Side-chain replacements in a minibinder against an MmcB-related protein

Our target was the DNA repair protein MmcB-related protein from Alphaproteobacteria.

Its sequence: MTDPHEPPDSGAIAPSPDAPLSSDPVALEILRGTARMLIDAGLTPIAEFTLPNGRRADIAALDRTGILTIIEIKSSLADFRSDQKWPEYAEYCDRFFFAVKPDFPREILPAACGLILADRYGAEILRPAAPAPPLTAARRKVLTLRFARTASLRLAAVIDPGLKARSEAKDI

The starting binder, 71 residues long: MSEEEKRKVEEELHKFNRAGKILKYRVEHGLTPSEQFVKTARSLLKKLKKLAPENKELISFVEEVFEKHDQ

In silico complex, binder last:
């Protein structure tokens, strides 16, 4: 006899801060609306951008001048409370935002951070990013190159899915 | 109503809900909405009253905010 379902988990489930966005339907809706806004504003977004410290940002976007925006999606109170590492992202970008659904209880979010309201159809900036020093030239170069390589490999894998395994074998 | 028409109505309602939340936030924080934002929100309000008049609470809130903004 085969049981296609795992036993029910009766305990409280804390969200993992590193779980893929595809495992969270609300986060996918926020991603969809936010990416549309970013494109309309002339920014180029990618999802799940790994920073040099190994942390994975939910959304990273570059404008034509190399201004880097990082956006962290928070789909629930539990999601926000379980992830205390968001300040580490702020040192790797020029602008930092949280993105949440319009009915999210946004009062618990840090007042100094930028805030985006998003649904599956679009998004708008509710609160601008806090003033911050721009990225140094050295960090900007590293992050821009990382962004370009990440985007290029993902495009390559869309065109030829076999390239994903080859790139992983070479640790590209 | 076709599936495309239903999707467009749903999208307009989401856009209005988002605009209403932003307007409420700006009023609560003493910020004056831009004229372009207000114009867009008025257009969406008109569509909401036509397409989903049962949302009386949200409609009344937004109308009240517009009255305060204008006078």
């Amino acid at each position: 006899m085969t049981d296609p379902h795992e036993p029910p988990d009766s305990g409280a489930i804390a969200p993992s801060p590193d779980a893929p966005l595809s495992s969270d339907p609300v986060a996918l809706e926020i991603l969809r609306g936010t990416a549309r806004m970013l494109i309309d504003a002339g920014l180029t977004p990618i999802a799940e951008f790994t920073l040099p410290n190994g942390r994975r940002a939910d959304i990273a976007a570059l404008d034509r001048t190399g201004i880097l925006t990082i956006i962290e999606i928070k789909s629930s109170l539990a999601d926000f409370r379980s992830d205390q590492k968001w300040p580490e992202y702020a040192e790797y970008c020029d602008r930092f935002f949280f993105a949440v659904k319009p009915d999210f209880p946004r009062e618990i979010l840090p007042a100094a951070c930028g805030l985006i309201l998003a649904d599956r159809y679009g998004a708008e900036i509710l609160r601008p990013a806090a003033p911050a020093p721009p990225l140094t030239a050295a960090r900007r170069k590293v992050l821009t190159l990382r962004f370009a390589r990440t985007a290029s490999l993902r495009l390559a894998a869309v065109i030829d899915p076999g390239l994903k395994a080859r790139s992983e074998a070479k640790d590209i | 109503m076709s599936e495309e028409e239903k999707r467009k109505v749903e999208e307009e309602l989401h856009k209005f809900n988002r605009a209403g939340k932003i307007l409420k936030y700006r009023v609560e924080h003493g910020l004056t909405p831009s004229e372009q934002f207000v114009k867009t929100a008025r257009s969406l309000l008109k569509k909401l009253k036509k397409l989903a008049p049962e949302n009386k609470e949200l409609i009344s809130f937004v109308e009240e905010v517009f009255e305060k903004h204008d006078q």

Every structure and every effect on binding described here came from computational prediction, and none was measured in a laboratory.

The first mutant carried E10K, and its predicted affinity for the target decreased relative to the starting design. Glu10, on the binder's first helix, had formed a salt bridge with the target's Arg120, and had both hydrogen-bonded to and rested against the target's Tyr121. With lysine there, the binder could not be placed reliably. A likely reason is that a positive charge now faced the arginine. The starting design remained the running best.

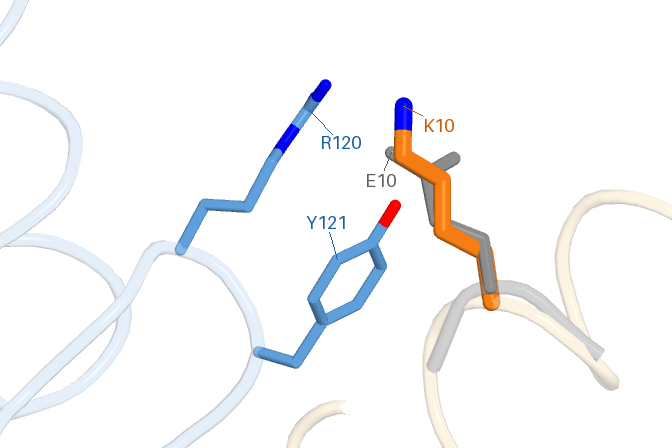
E10K is shown with the old side chain in gray, the new one in orange, and target residues Arg120 and Tyr121 in blue. In every panel, a dashed line is a polar contact in that particular model; the description keeps to bonds found in a majority of the models.

Next came E10H + R18M, and this binder was predicted to underperform the running best. Arg18, also on the first helix, had lain against the target's Asp119, Gly122 and Ala123, forming a salt bridge with the aspartate and a hydrogen bond to the glycine backbone. Methionine has no charge, and histidine cannot supply the negative charge of Glu10. No dependable pose emerged, and either replacement could have been responsible.

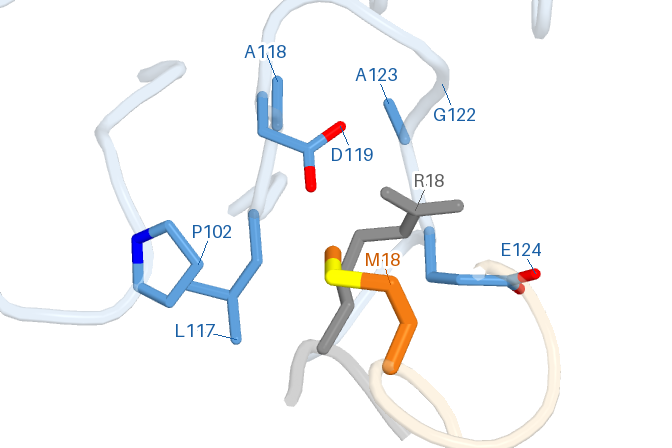
R18M is shown among target residues including Asp119, Gly122, Ala123 and Glu124.

In the N17F + Y25L mutant, the modelled interaction was greatly weakened. On the first helix, Asn17 had only grazed the target's Pro102, while Tyr25 had leaned on the target's Leu126. The mutant's placement was uncertain. Leucine may be a poor substitute for a broad aromatic ring, but the added bulk at position 17 could also have hurt.

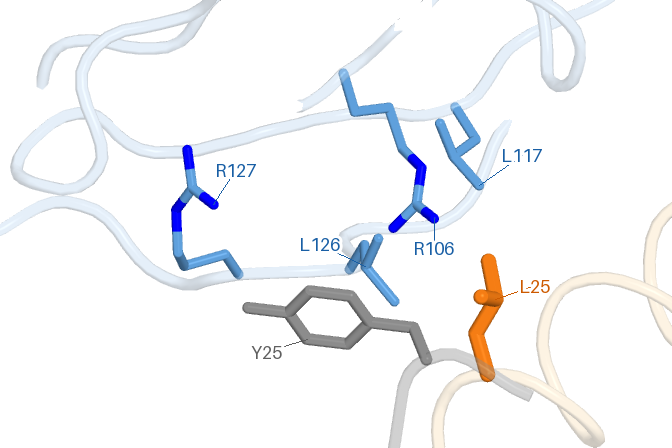
Y25L is shown with target residues Arg106, Leu117, Leu126 and Arg127.

With Y25G alone, predicted affinity also fell sharply, again with no reliable pose. Glycine removed the whole side chain that had met the target's Leu126, and it tends to destabilize helices, so both packing and helix shape may have suffered.

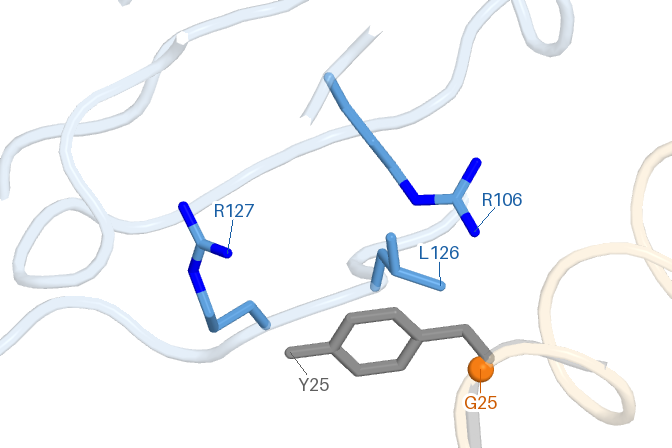
Y25G is laid onto the earlier design's pose, beside target residues Arg106, Leu126 and Arg127.

The H69Y binder was predicted to perform much like the running best. Neither histidine nor tyrosine at this position on the binder's third helix made steady contact with the target, which probably explains why so little changed. We still had the starting design as the running best.

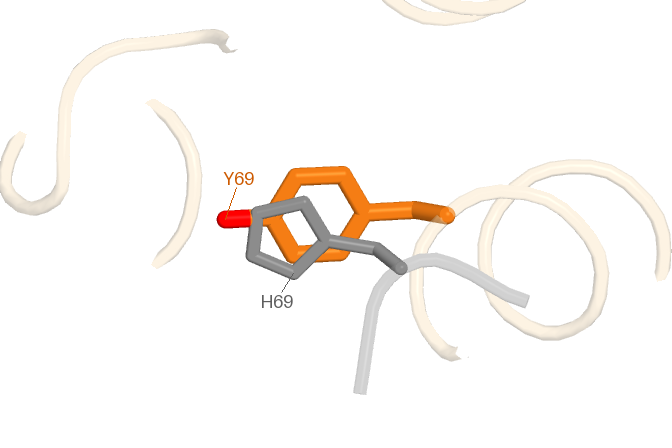
H69Y is shown with the old binder laid onto the new pose and no target residue close enough to draw.

With A19I, the binder was predicted to outperform the running best. Ala19, on the first helix, had made no lasting contact, whereas isoleucine reached the target's Glu124. Next door, the binder's Arg18 gained packing and a salt bridge with that same glutamate, giving up its hydrogen bond to the backbone of the target's Gly122. The larger side chain plausibly filled a gap and helped the arginine find a second acidic partner. A19I was carried forward.

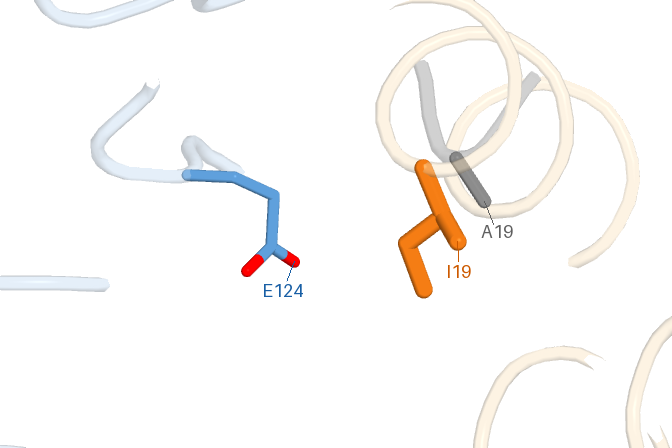
A19I is shown with the target's Glu124.

In the I22K + Y25E mutant, the computed interaction was much weaker, and the pair was dropped. The binder's Ile22 had sat against the target's Glu124 and Leu126, and its Tyr25 against Arg106 and Leu126. On paper, the new charges complemented Glu124 and Arg106, yet no trustworthy pose was found. This stretch of the first helix probably needed nonpolar surface to cover the leucine, though we cannot separate the two replacements.

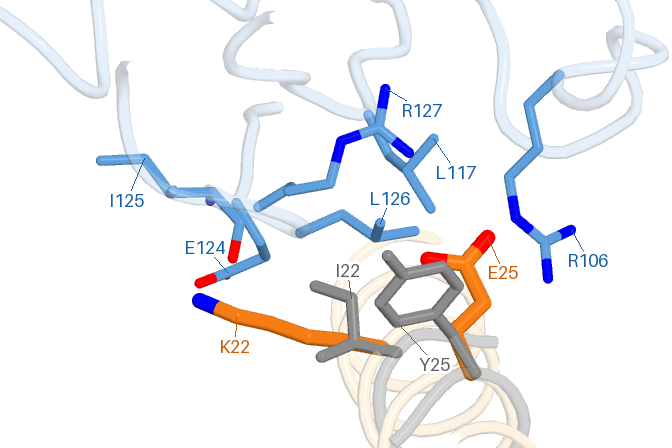
I22K + Y25E is laid onto the earlier design's pose, near target residues including Arg106, Glu124 and Leu126.

Following P33D, predicted affinity increased over the running best. Neither proline nor aspartate at this binder loop position touched the target consistently. Elsewhere, the binder's Glu11 gained a salt bridge with the target's Arg36, and its Ile22 gained contact with the target's Leu117. Proline restricts the backbone, so removing it may have let the binder settle differently. P33D joined A19I in the running best.

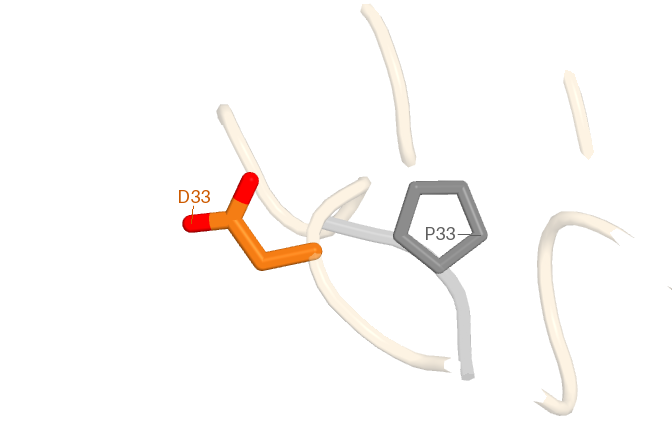
P33D is shown with the old binder laid onto the new pose and no target residue close enough to draw.

With L23I + R26D, the binder was predicted to underperform the running best by a wide margin. Neither of these first-helix positions had held a steady contact. Ile23 still had none, but Asp26 formed a salt bridge with the target's Arg106, and the pose shifted. The binder's Tyr25 gained packing and a hydrogen bond with the target's Glu107, and its Arg18 recovered the bond to the Gly122 backbone. Meanwhile, the binder's Glu10 let go of the target's Tyr121, and its Glu11 lost the bridge to Arg36. A new salt bridge thus did not guarantee a better design, and the pair was set aside.

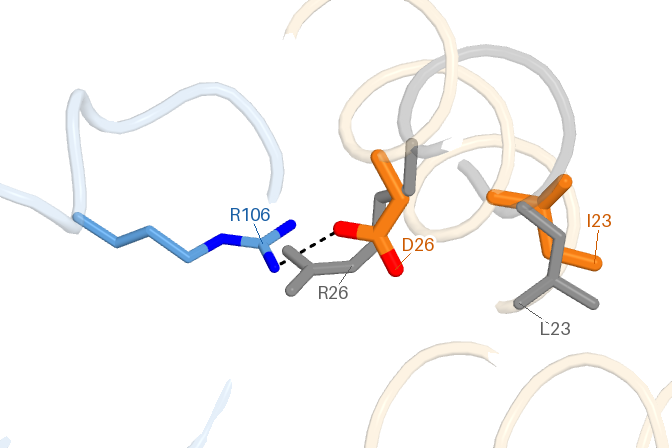
L23I + R26D is shown with the target's Arg106, the old binder laid onto the new pose.

In the S34A + R42K mutant, the modelled interaction was weakened. Position 34 lay in the binder's loop and position 42 on its second helix, and neither engaged the target before or after. The contacts did not explain the loss.

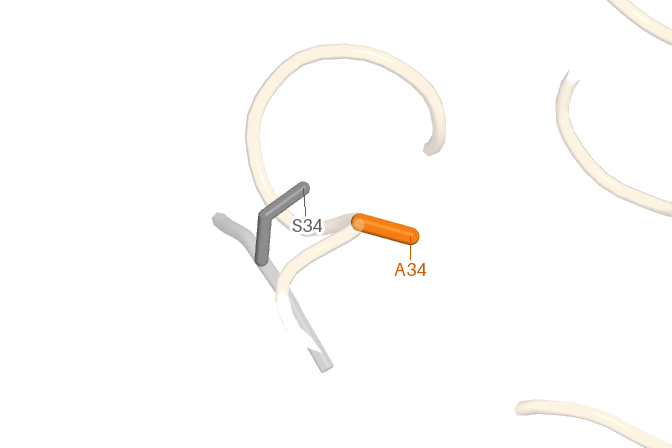
S34A is shown with the old binder laid onto the new pose and no target residue near enough to draw.

Following E11Y, predicted affinity decreased. Glu11, on the first helix, had touched the target's Tyr121 and paired with its Arg36. Tyrosine kept the Tyr121 contact but could not form the salt bridge, which suggests that the charge was worth more than an aromatic ring in this pose. Glu11 stayed.

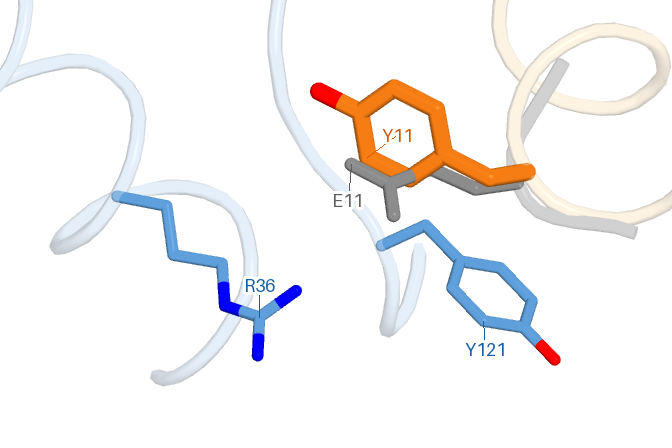
E11Y is shown with target residues Arg36 and Tyr121.

The E35K + K47R binder was also predicted to fall short of the running best. Both positions lay on the second helix, without steady target contact in either design. One replacement reversed a charge and the other conserved it, but nothing in the contacts accounted for the result. Neither was kept.

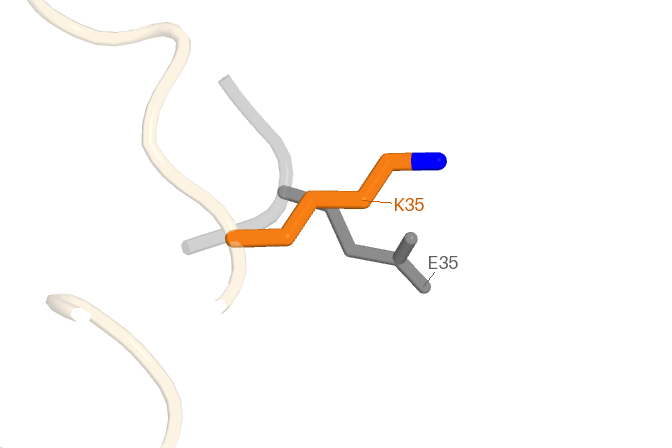
E35K is shown, with no target residue close enough to draw.

In the F16L mutant, the computed interaction was about preserved. Although on the first helix, neither phenylalanine nor leucine held on to the target here. The binder's Ile22 lost its contact with the target's Leu117, apparently at little cost, and the running best kept Phe16.

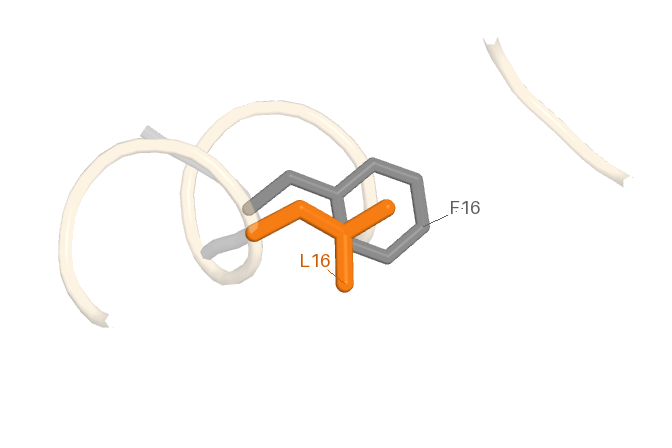
F16L is shown, with no target residue within drawing range.

Following R26D + I59F, predicted affinity increased greatly. Asp26 again bridged to the target's Arg106, while position 59, on the third helix, made no steady contact before or after. The pose shifted: the binder's Lys15 formed a salt bridge with the target's Glu124, its Ile22 reached Pro102, and its Tyr25 reached Asp103. Its Glu10 lost hold of the target's Tyr121, and its Glu11 lost the bridge to Arg36.

Those same losses had accompanied L23I + R26D, with the opposite outcome, so the partner replacement evidently mattered. Phe59 may have adjusted the packing between the binder's helices, or beta-branched Ile23 may have disturbed it. With no mutant carrying R26D alone, the credit belongs to the pair, and both R26D and I59F were carried forward.

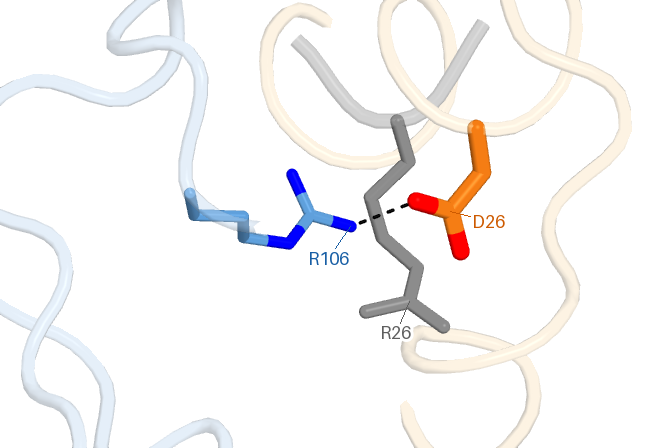
R26D is shown with the target's Arg106, the old binder laid onto the new pose.

With R18F, the binder was predicted to underperform the new running best badly. Arg18 had formed salt bridges with both Asp119 and Glu124 of the target. Phenylalanine still touched them and spread onto the target's Pro102, Leu117 and Ala118, but it offered no charge. The binder's His14 gained a hydrogen bond to Asp119, while its Ile19, Ile22 and Tyr25 lost contact with the target's Glu124, Pro102 and Pro105, respectively. Wider nonpolar contact apparently could not replace charge pairing between two acids, and Arg18 stayed.

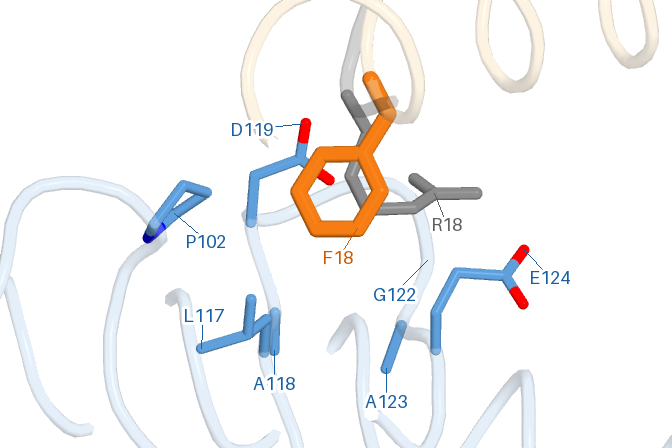
R18F is shown among target residues including Pro102, Leu117, Asp119 and Glu124.

In the K21L mutant, the modelled interaction was roughly preserved. Lys21, on the first helix, had rested on the target's Pro102, which leucine only brushed. That contact seemed to contribute little, and the running best was unchanged.

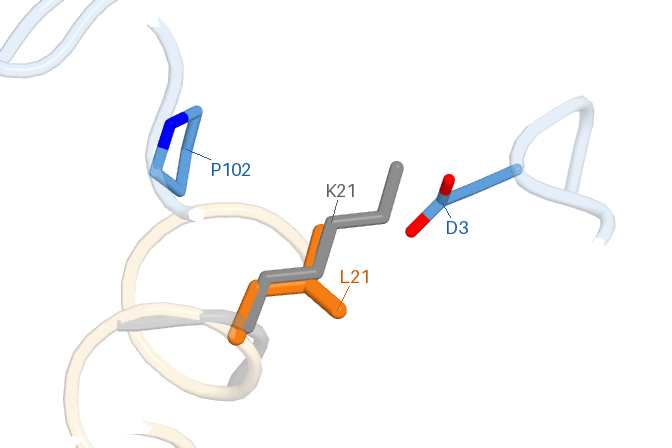
K21L is shown with target residues Asp3 and Pro102.

The best design overall carried A19I + R26D + P33D + I59F. It was predicted to bind far better than the start, with a confidently modelled interface.

Its sequence: MSEEEKRKVEEELHKFNRIGKILKYDVEHGLTDSEQFVKTARSLLKKLKKLAPENKELFSFVEEVFEKHDQ

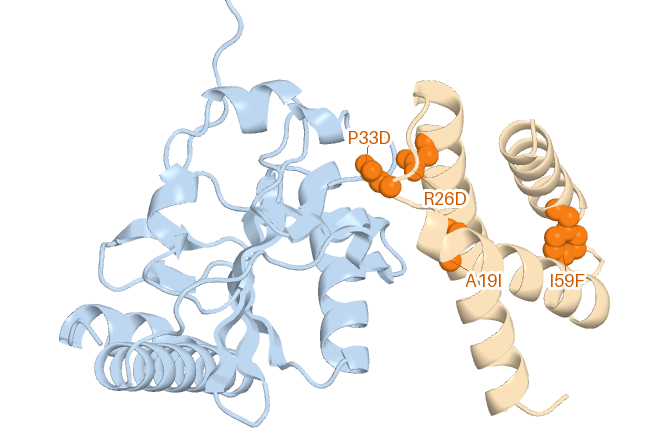
The whole final complex is shown with the target in pale blue, the binder in pale orange, and the side chains changed from the start as orange spheres.

So what did this target want? The predictions favored a helix laid across the target's 117 to 126 and 102 to 107 segments. They favored arginine at binder position 18, pairing with the target's Asp119 and Glu124, supported by the binder's Lys15 and Ile19 against Glu124. They favored nonpolar isoleucine at 22, against the target's Pro102, Leu117 and Glu124, and tyrosine at 25, covering the target's Asp103 through Glu107 and hydrogen-bonding to that glutamate. Aspartate at 26, facing the target's Arg106, was favored in company with the binder's Phe59.

Beyond the first helix, the predictions preferred aspartate to proline at 33. In the final model, the binder's Asp33 and Phe37 lay against the target's Leu126, its Gln36 bonded to that leucine's backbone, and its Leu31 met Glu107. The predictions argued against removing the charge at 18, stripping the side chain from 25, or charging 22 and 25 together. The binder's Glu10 and Glu11 mattered before the pose shifted and were not retested afterward. Even replacements away from the interface sometimes lowered predicted binding, so they cannot be assumed harmless.